Client: The target is a SarA/Rot family transcriptional regulator from the Terrabacteria group.

Target sequence: MNLETFFEFKKITKTVDKEIQTEMEVSDEEVTVMHYLYHRNGEAVPIKQVVEETGLKYSVANRAINKMYVNQKISKERKLEDQRTVYIGMNSQQLEDAWLVMETIEEKINGIDLN

Starting antibody Fv, each chain numbered sequentially: VH: EVQLQESGPSLVKPSQTLSLTCSVTGDSVSRGFWSWIRKFPGNKLEYMGYIYGEGGTNYHPSLKSRISITRDTSKNQYYLQLNSVTTEDTATYYCARLNGEYWGQGTSVTVSS VL: DIVLTQSPATLSVTPGDSVSLSCRASQSVNNWLHWYQQKSHESPRLLIKYADELMSGIPSRFSGSGSGTDFTLSINSVETEDFGMYFCQQVNYDPLTFGGGTKLEIK

Structure prediction before any mutation:
Amino acid sequence: MNLETFFEFKKITKTVDKEIQTEMEVSDEEVTVMHYLYHRNGEAVPIKQVVEETGLKYSVANRAINKMYVNQKISKERKLEDQRTVYIGMNSQQLEDAWLVMETIEEKINGIDLN
Amino acid sequence: EVQLQESGPSLVKPSQTLSLTCSVTGDSVSRGFWSWIRKFPGNKLEYMGYIYGEGGTNYHPSLKSRISITRDTSKNQYYLQLNSVTTEDTATYYCARLNGEYWGQGTSVTVSS
Amino acid sequence: DIVLTQSPATLSVTPGDSVSLSCRASQSVNNWLHWYQQKSHESPRLLIKYADELMSGIPSRFSGSGSGTDFTLSINSVETEDFGMYFCQQVNYDPLTFGGGTKLEIK
């Protein structure tokens, strides 16, 4: 990937992020967390694992996670074996709601030529 | 428009495996959340489980030891297998999207000697 | 498992009456409760999601209310096409569970 292609890619991703935020009222950080949890089948994971695996800064990830929790997009729990750690995941309906968001995003991406 | 249709036997003997097919048109079974629900005599509904996009499954805990939900994307179908049936498995079986927007017509299954 | 108790089991009314159907959860499900209608010999039809969000194509005489443990489906001026079974479903906890249903029948 050359420098020109890299900057075109960045421009395209910013355009998609703006469209998603305008139409669906979700940030790109929320979509990043949502995508991560969705592909783990909603299995509960520690917040630190989400930060590590998504590459988001901790403060950014935590802000997105808290907003998603308040909006009931994800669930929080503490496991019997680890009462000090907050785990986040998705139940069946949250998984399906997340899938619908992912599908809408994919339709927008398919409307953009990424050659 | 998404349409679902159940097919399979109407009579199954105790201890055998109940096998049902859901044929889907208007969408692909390779994406989304595809469930099985049953309605017992007396109008009791039970959510049995589902299969979704990556092939993951989620089963009702009481059925987990004997239920299997699978799919065949080339035929655009998904399937229910329920092992070791008893007369208490007599019900109308529905295939449906998890969110409840689309249901099949239902197929009546009797478990009897 | 979350138990949903619907009452009454049967409700006999004349077309034009307004009715309320009750669904009570064994613990809070917030507003994550759906309502379905099932007419004789038909499959269930989603009427209301998330306690009060009326589905597209459902007549405005249907409405939902409640949160936590107590939920109500209201039908303002029942029409002949409304007779059948009504089920609530909670979607806040796995496994997803349904209520026992209310039969709405002509008096």

Consultant: The structures and effects discussed here are a structural model's predictions, plausible but not verified by measurement.

Client: What comes of F to W at heavy position 33 with Y to F at heavy position 50?

Consultant: This variant is expected to be a far weaker binder. Heavy F33 nestles against target Y38, L95, E96 and W99, while heavy Y50 hydrogen-bonds to target S92. The variant cannot be placed reliably, but added bulk or the missing hydroxyl could be responsible.

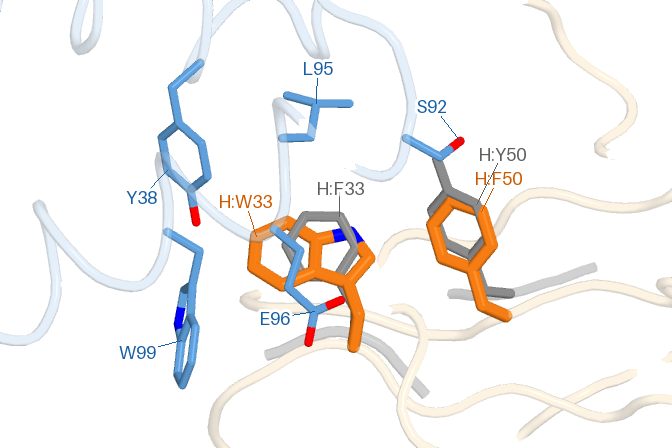
Heavy F33 to W and Y50 to F near target Y38, S92 and W99, with old side chains gray, new ones orange and target residues blue. The close-ups each come from a single predicted structure, whose polar contacts are dashed; the text goes by what most predictions agree on, which may be fewer bonds.

Client: And D to H at light position 94?

Consultant: A much weaker binder is expected. Light D94 touches target N91 and hydrogen-bonds to the side chain and backbone of target S92. Histidine's contacts are uncertain; its ring may not fit where the small carboxylate does.

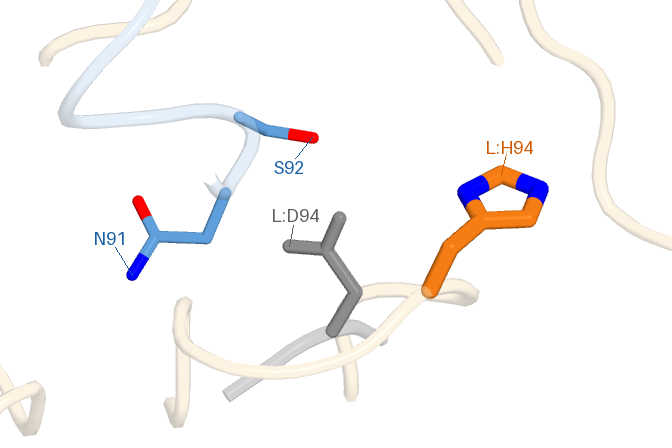
Light D94 to H beside target N91 and S92.

Client: What about W to F at light position 32?

Consultant: Predicted binding is about the same, so the starting design remains our template. The smaller ring keeps target Q72 and Q94 but leaves Q93. Light N92 gains a hydrogen bond to target N91 as light D94 loses its bond to the target S92 backbone, perhaps an even trade.

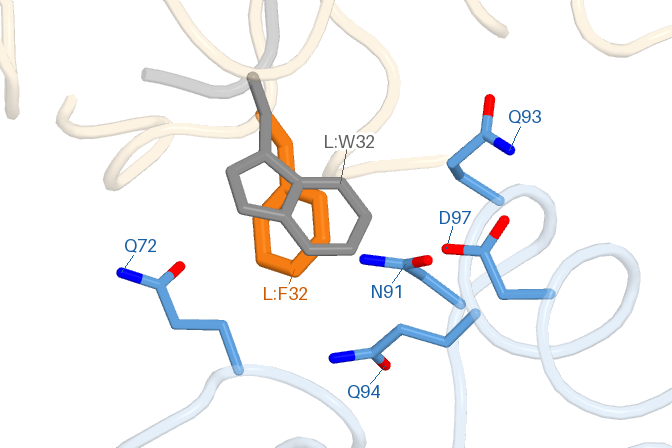
Light W32 to F with target Q72, Q93 and Q94.

Client: R to P at heavy position 31?

Consultant: That is expected to be a weaker binder. Heavy R31 forms a salt bridge with target E103, which proline cannot supply, and no dependable arrangement emerges.

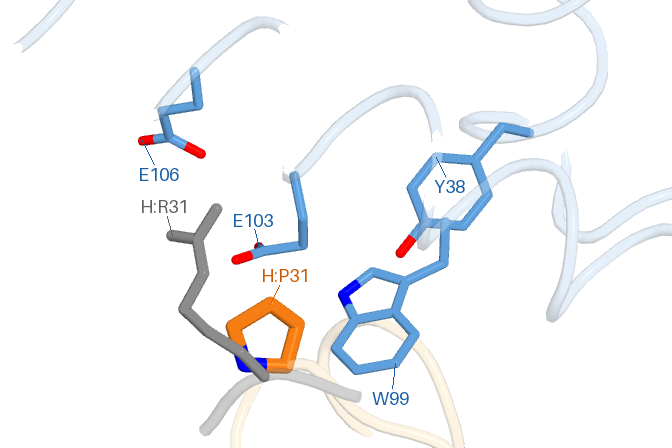
Heavy R31 to P near target W99 and E103.

Client: And R to Q at that position?

Consultant: Expect a far weaker binder. Its placement is unresolved, but glutamine also lacks the charge to pair with target E103, suggesting polarity alone is insufficient. The contacts don't explain why it fares worse than proline.

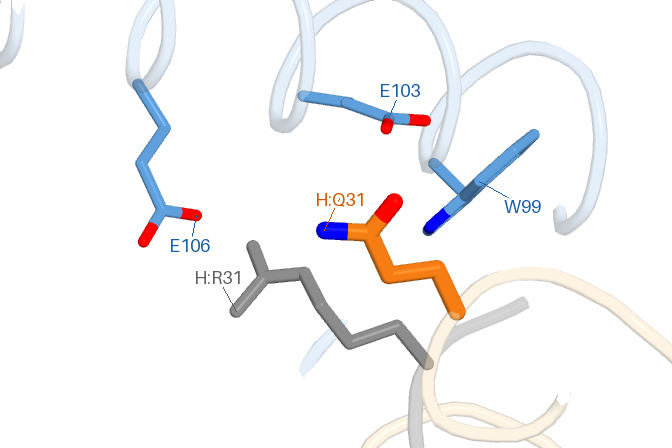
Heavy R31 to Q near target E103 and E106.

Client: How about F to L at heavy position 33 with Y to F at heavy position 50?

Consultant: This pair is expected to make a much weaker binder. It has no trustworthy bound structure. Leucine may cover target L95 and W99 less well, and phenylalanine cannot hydrogen-bond to target S92; either could matter.

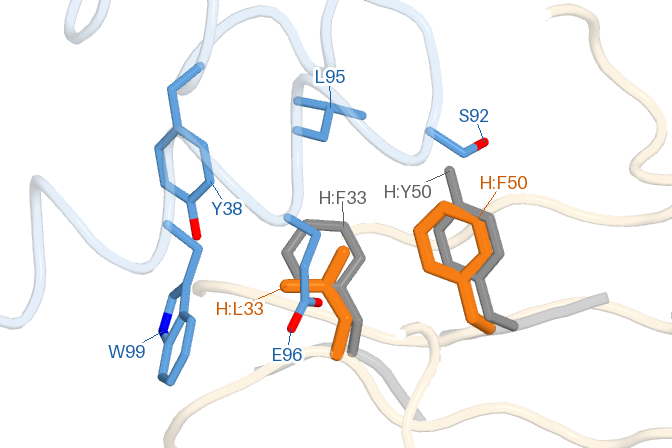
Heavy F33 to L and Y50 to F with target S92, L95 and W99.

Client: R to S at heavy position 97, plus V to T at light position 91?

Consultant: This is expected to be a stronger binder, and becomes the template. Light T91 keeps valine's contact with target Q93 and adds a hydrogen bond through its hydroxyl. Heavy R97 only grazes target W99, and serine makes no lasting contact. Either mutation may drive the gain, which comes despite heavy N99, light Y50 and light L96 losing interactions with target E96, D97 and S92, respectively.

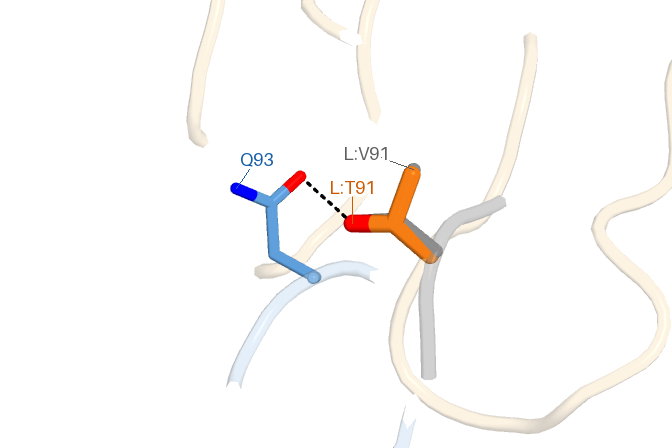
Light V91 to T beside target Q93.

Client: F to W at heavy position 33 with D to N at light position 94?

Consultant: The expectation is a far weaker binder. With no settled structure, I can only infer that tryptophan crowds target L95, E96 and W99, or that neutral asparagine bonds less well to target S92.

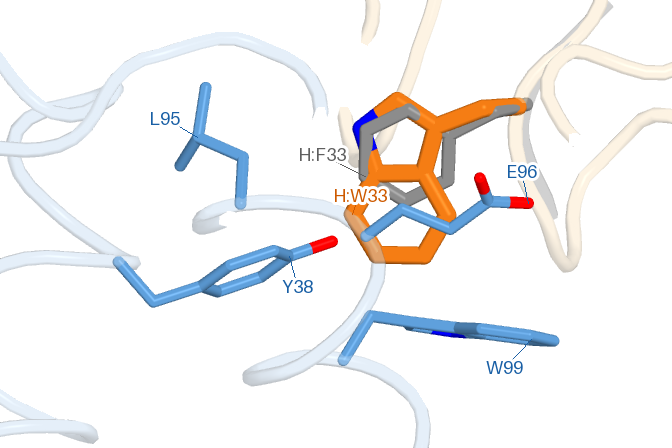
Heavy F33 to W, overlaid on the template's pose, near target L95, E96 and W99.

Client: What does Y to R at heavy position 52 do?

Consultant: It is expected to give a stronger binder, and joins the template. Tyrosine touches target Y38, N41 and L95, hydrogen-bonding to N41. Arginine gives up L95 but adds bonds to the side chain and backbone of target Y38. Heavy E54 also gains a bond to target Y38, and the heavy T57 backbone to target N41. A long hydrogen-bond donor seems to suit this polar patch.

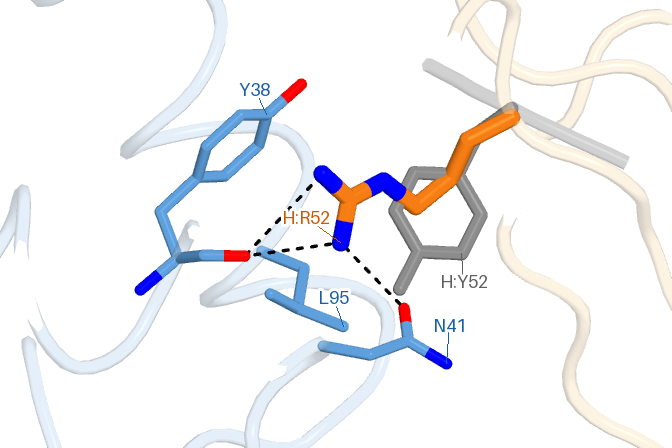
Heavy Y52 to R with target Y38, N41 and L95.

Client: R to A at heavy position 52 with T to Q at light position 91?

Consultant: A far weaker binder is predicted. The new contacts are unclear, but alanine is too short for arginine's bonds to target Y38 and N41, and glutamine may be too long beside target Q93.

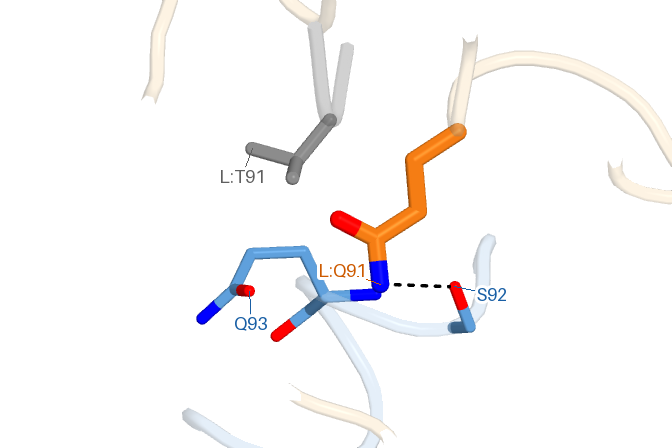
Light T91 to Q near target S92 and Q93.

Client: F to I at heavy position 33 and L to F at light position 96?

Consultant: Together they are expected to yield a much weaker binder. The variant finds no clear position. Branched isoleucine may fit target L95, E96 and W99 worse than a flat ring, or phenylalanine may crowd target S92, which light L96 touches in this template.

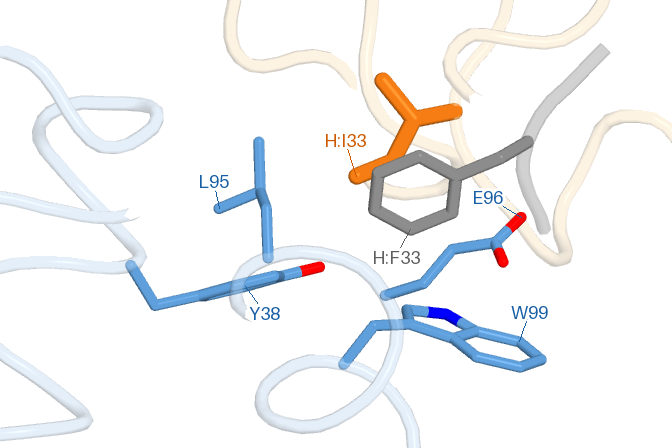
Heavy F33 to I with target L95, E96 and W99.

Client: R back to Y at heavy position 52, with N to G at light position 30?

Consultant: This is expected to be a far weaker binder. Tyrosine keeps the hydrogen bond to target N41 but loses those to target Y38, and the supporting bonds from heavy E54 and T57 disappear. Glycine also drops light N30's contact with target Q72, possibly adding to the cost.

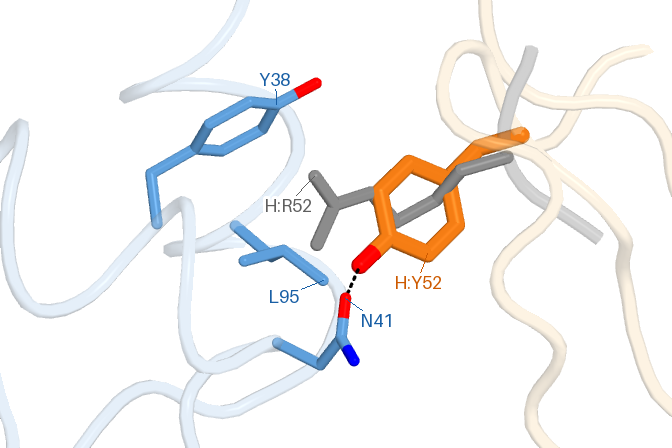
Heavy R52 to Y beside target Y38, N41 and L95.

Client: N to L at light position 92 with D to G at light position 94?

Consultant: Expect a much weaker binder. The side chains removed hydrogen-bond to target Q72 and S92, respectively, which neither replacement can do. Glycine may also loosen the loop, though the bound geometry is uncertain.

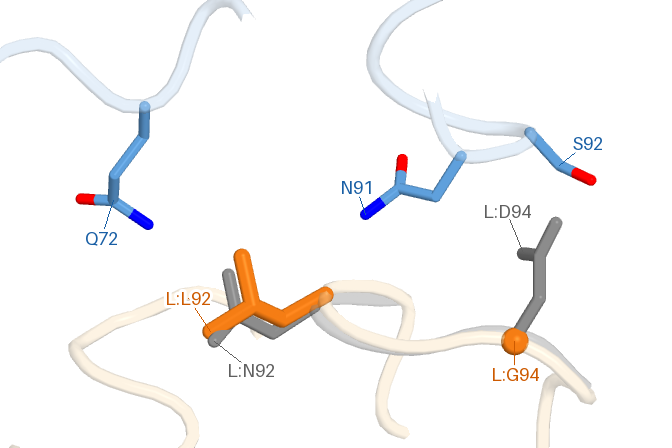
Light N92 to L and D94 to G, overlaid on the template's pose, near target Q72, N91 and S92.

Client: E to D at heavy position 54 with L to F at heavy position 98?

Consultant: A stronger binder is expected, so both mutations enter the template. Heavy F98 retains leucine's contacts with target S92 and E96 and also reaches Q93. The shorter heavy D54 loses its hydrogen bond to target Y38, while heavy F33 regains contact with that residue. Fuller packing may explain the gain, but neither mutation is tested alone.

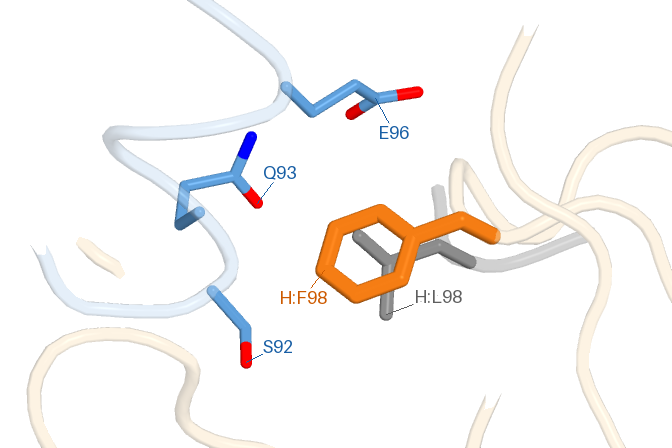
Heavy L98 to F with target S92, Q93 and E96.

Client: Y to S at heavy position 50 and N to V at heavy position 58?

Consultant: That variant is expected to be a far weaker binder. Serine loses tyrosine's packing and hydrogen bond with target S92, probably for lack of reach. Heavy N58 only skims target S92, and valine's faint contacts with target N41, S92 and L95 apparently cannot compensate.

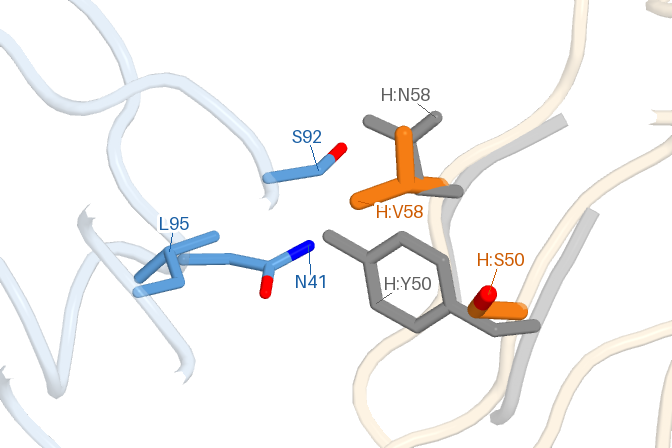
Heavy Y50 to S and N58 to V near target N41, S92 and L95.

Client: R to Y at heavy position 52 with W to S at light position 32?

Consultant: The prediction is a much weaker binder. Arginine's hydrogen bonds to target Y38 go, as do heavy F33's contact there and heavy T57's bond to target N41. Serine merely brushes target Q72, whereas tryptophan spans Q72, Q93 and Q94. Both mutations may contribute.

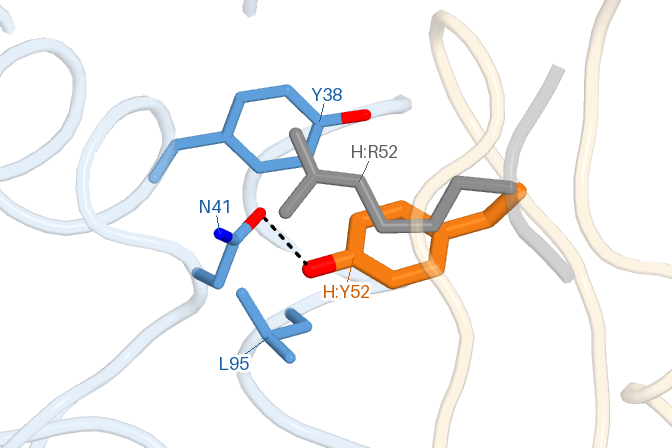
Heavy R52 to Y near target Y38 and N41.

Client: R to L at heavy position 31 with D to N at light position 94?

Consultant: It is expected to be a far weaker binder. No reliable complex emerges, but leucine cannot form the salt bridge to target E103, and asparagine may be a poorer partner for target S92.

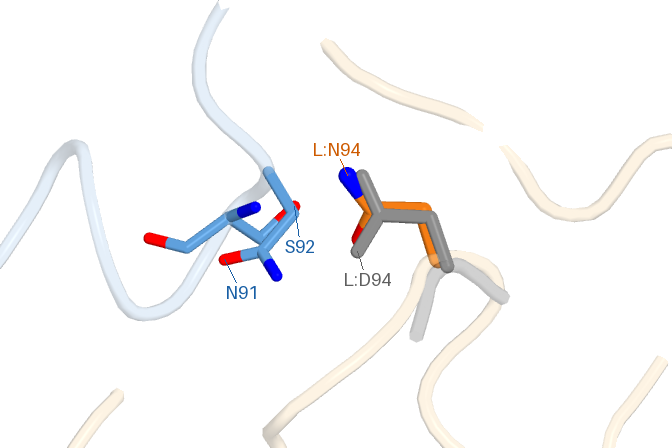
Light D94 to N, overlaid on the template's pose, beside target N91 and S92.

Client: Y to F at heavy position 50 with F to Y at heavy position 98?

Consultant: A much weaker binder is expected. Heavy F50 still touches target S92 but loses the hydrogen bond. Heavy Y98 adds a bond to the target Q93 backbone, yet light N30 and W32 lose their packing against target Q72. The missing hydroxyl may be costly, or the added one may shift the interface.

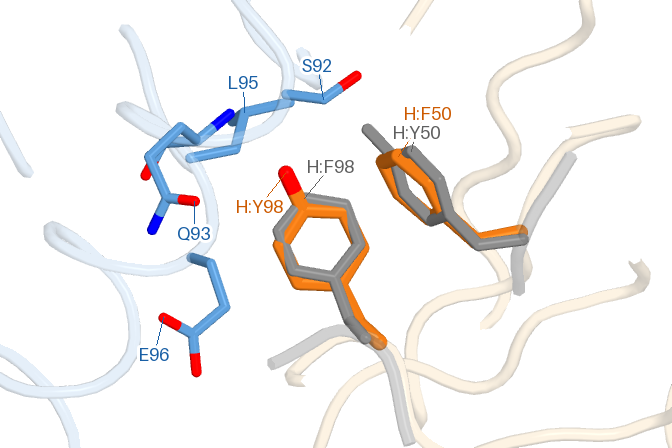
Heavy Y50 to F and F98 to Y with target S92, Q93 and E96.

Client: Which design comes out best overall?

Consultant: The template carrying heavy R52, D54, S97 and F98 with light T91. It is expected to be a far stronger binder than the start, and its interface is modelled with confidence.

Its sequence: VH: EVQLQESGPSLVKPSQTLSLTCSVTGDSVSRGFWSWIRKFPGNKLEYMGYIRGDGGTNYHPSLKSRISITRDTSKNQYYLQLNSVTTEDTATYYCASFNGEYWGQGTSVTVSS VL: DIVLTQSPATLSVTPGDSVSLSCRASQSVNNWLHWYQQKSHESPRLLIKYADELMSGIPSRFSGSGSGTDFTLSINSVETEDFGMYFCQQTNYDPLTFGGGTKLEIK

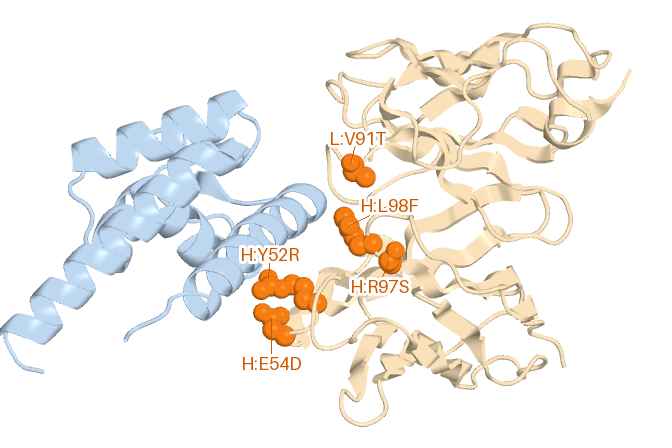
The final complex, target pale blue and binder pale orange, with side chains that differ from the start as orange spheres.

Client: So what does this target want from a binder?

Consultant: The predictions favor aromatic packing surrounded by polar bonds. Heavy F33 covers target Y38, L95, E96 and W99, heavy F98 meets target S92, Q93 and E96, and either W or F at light position 32 lies against target Q72 and Q94.

They also favor a positive heavy R31 facing target E103, and a long donor, heavy R52, for target Y38 and N41, the only improvement shown by a lone mutation. Heavy Y50's hydroxyl and light D94's carboxylate hold target S92, while light T91's hydroxyl engages target Q93.

They argue against removing the charge at heavy position 31 or replacing light D94. On evidence from paired mutations only, they also discourage reshaping heavy F33, removing heavy Y50's hydroxyl and shrinking contact residues to alanine, serine or glycine where they pack or bond firmly.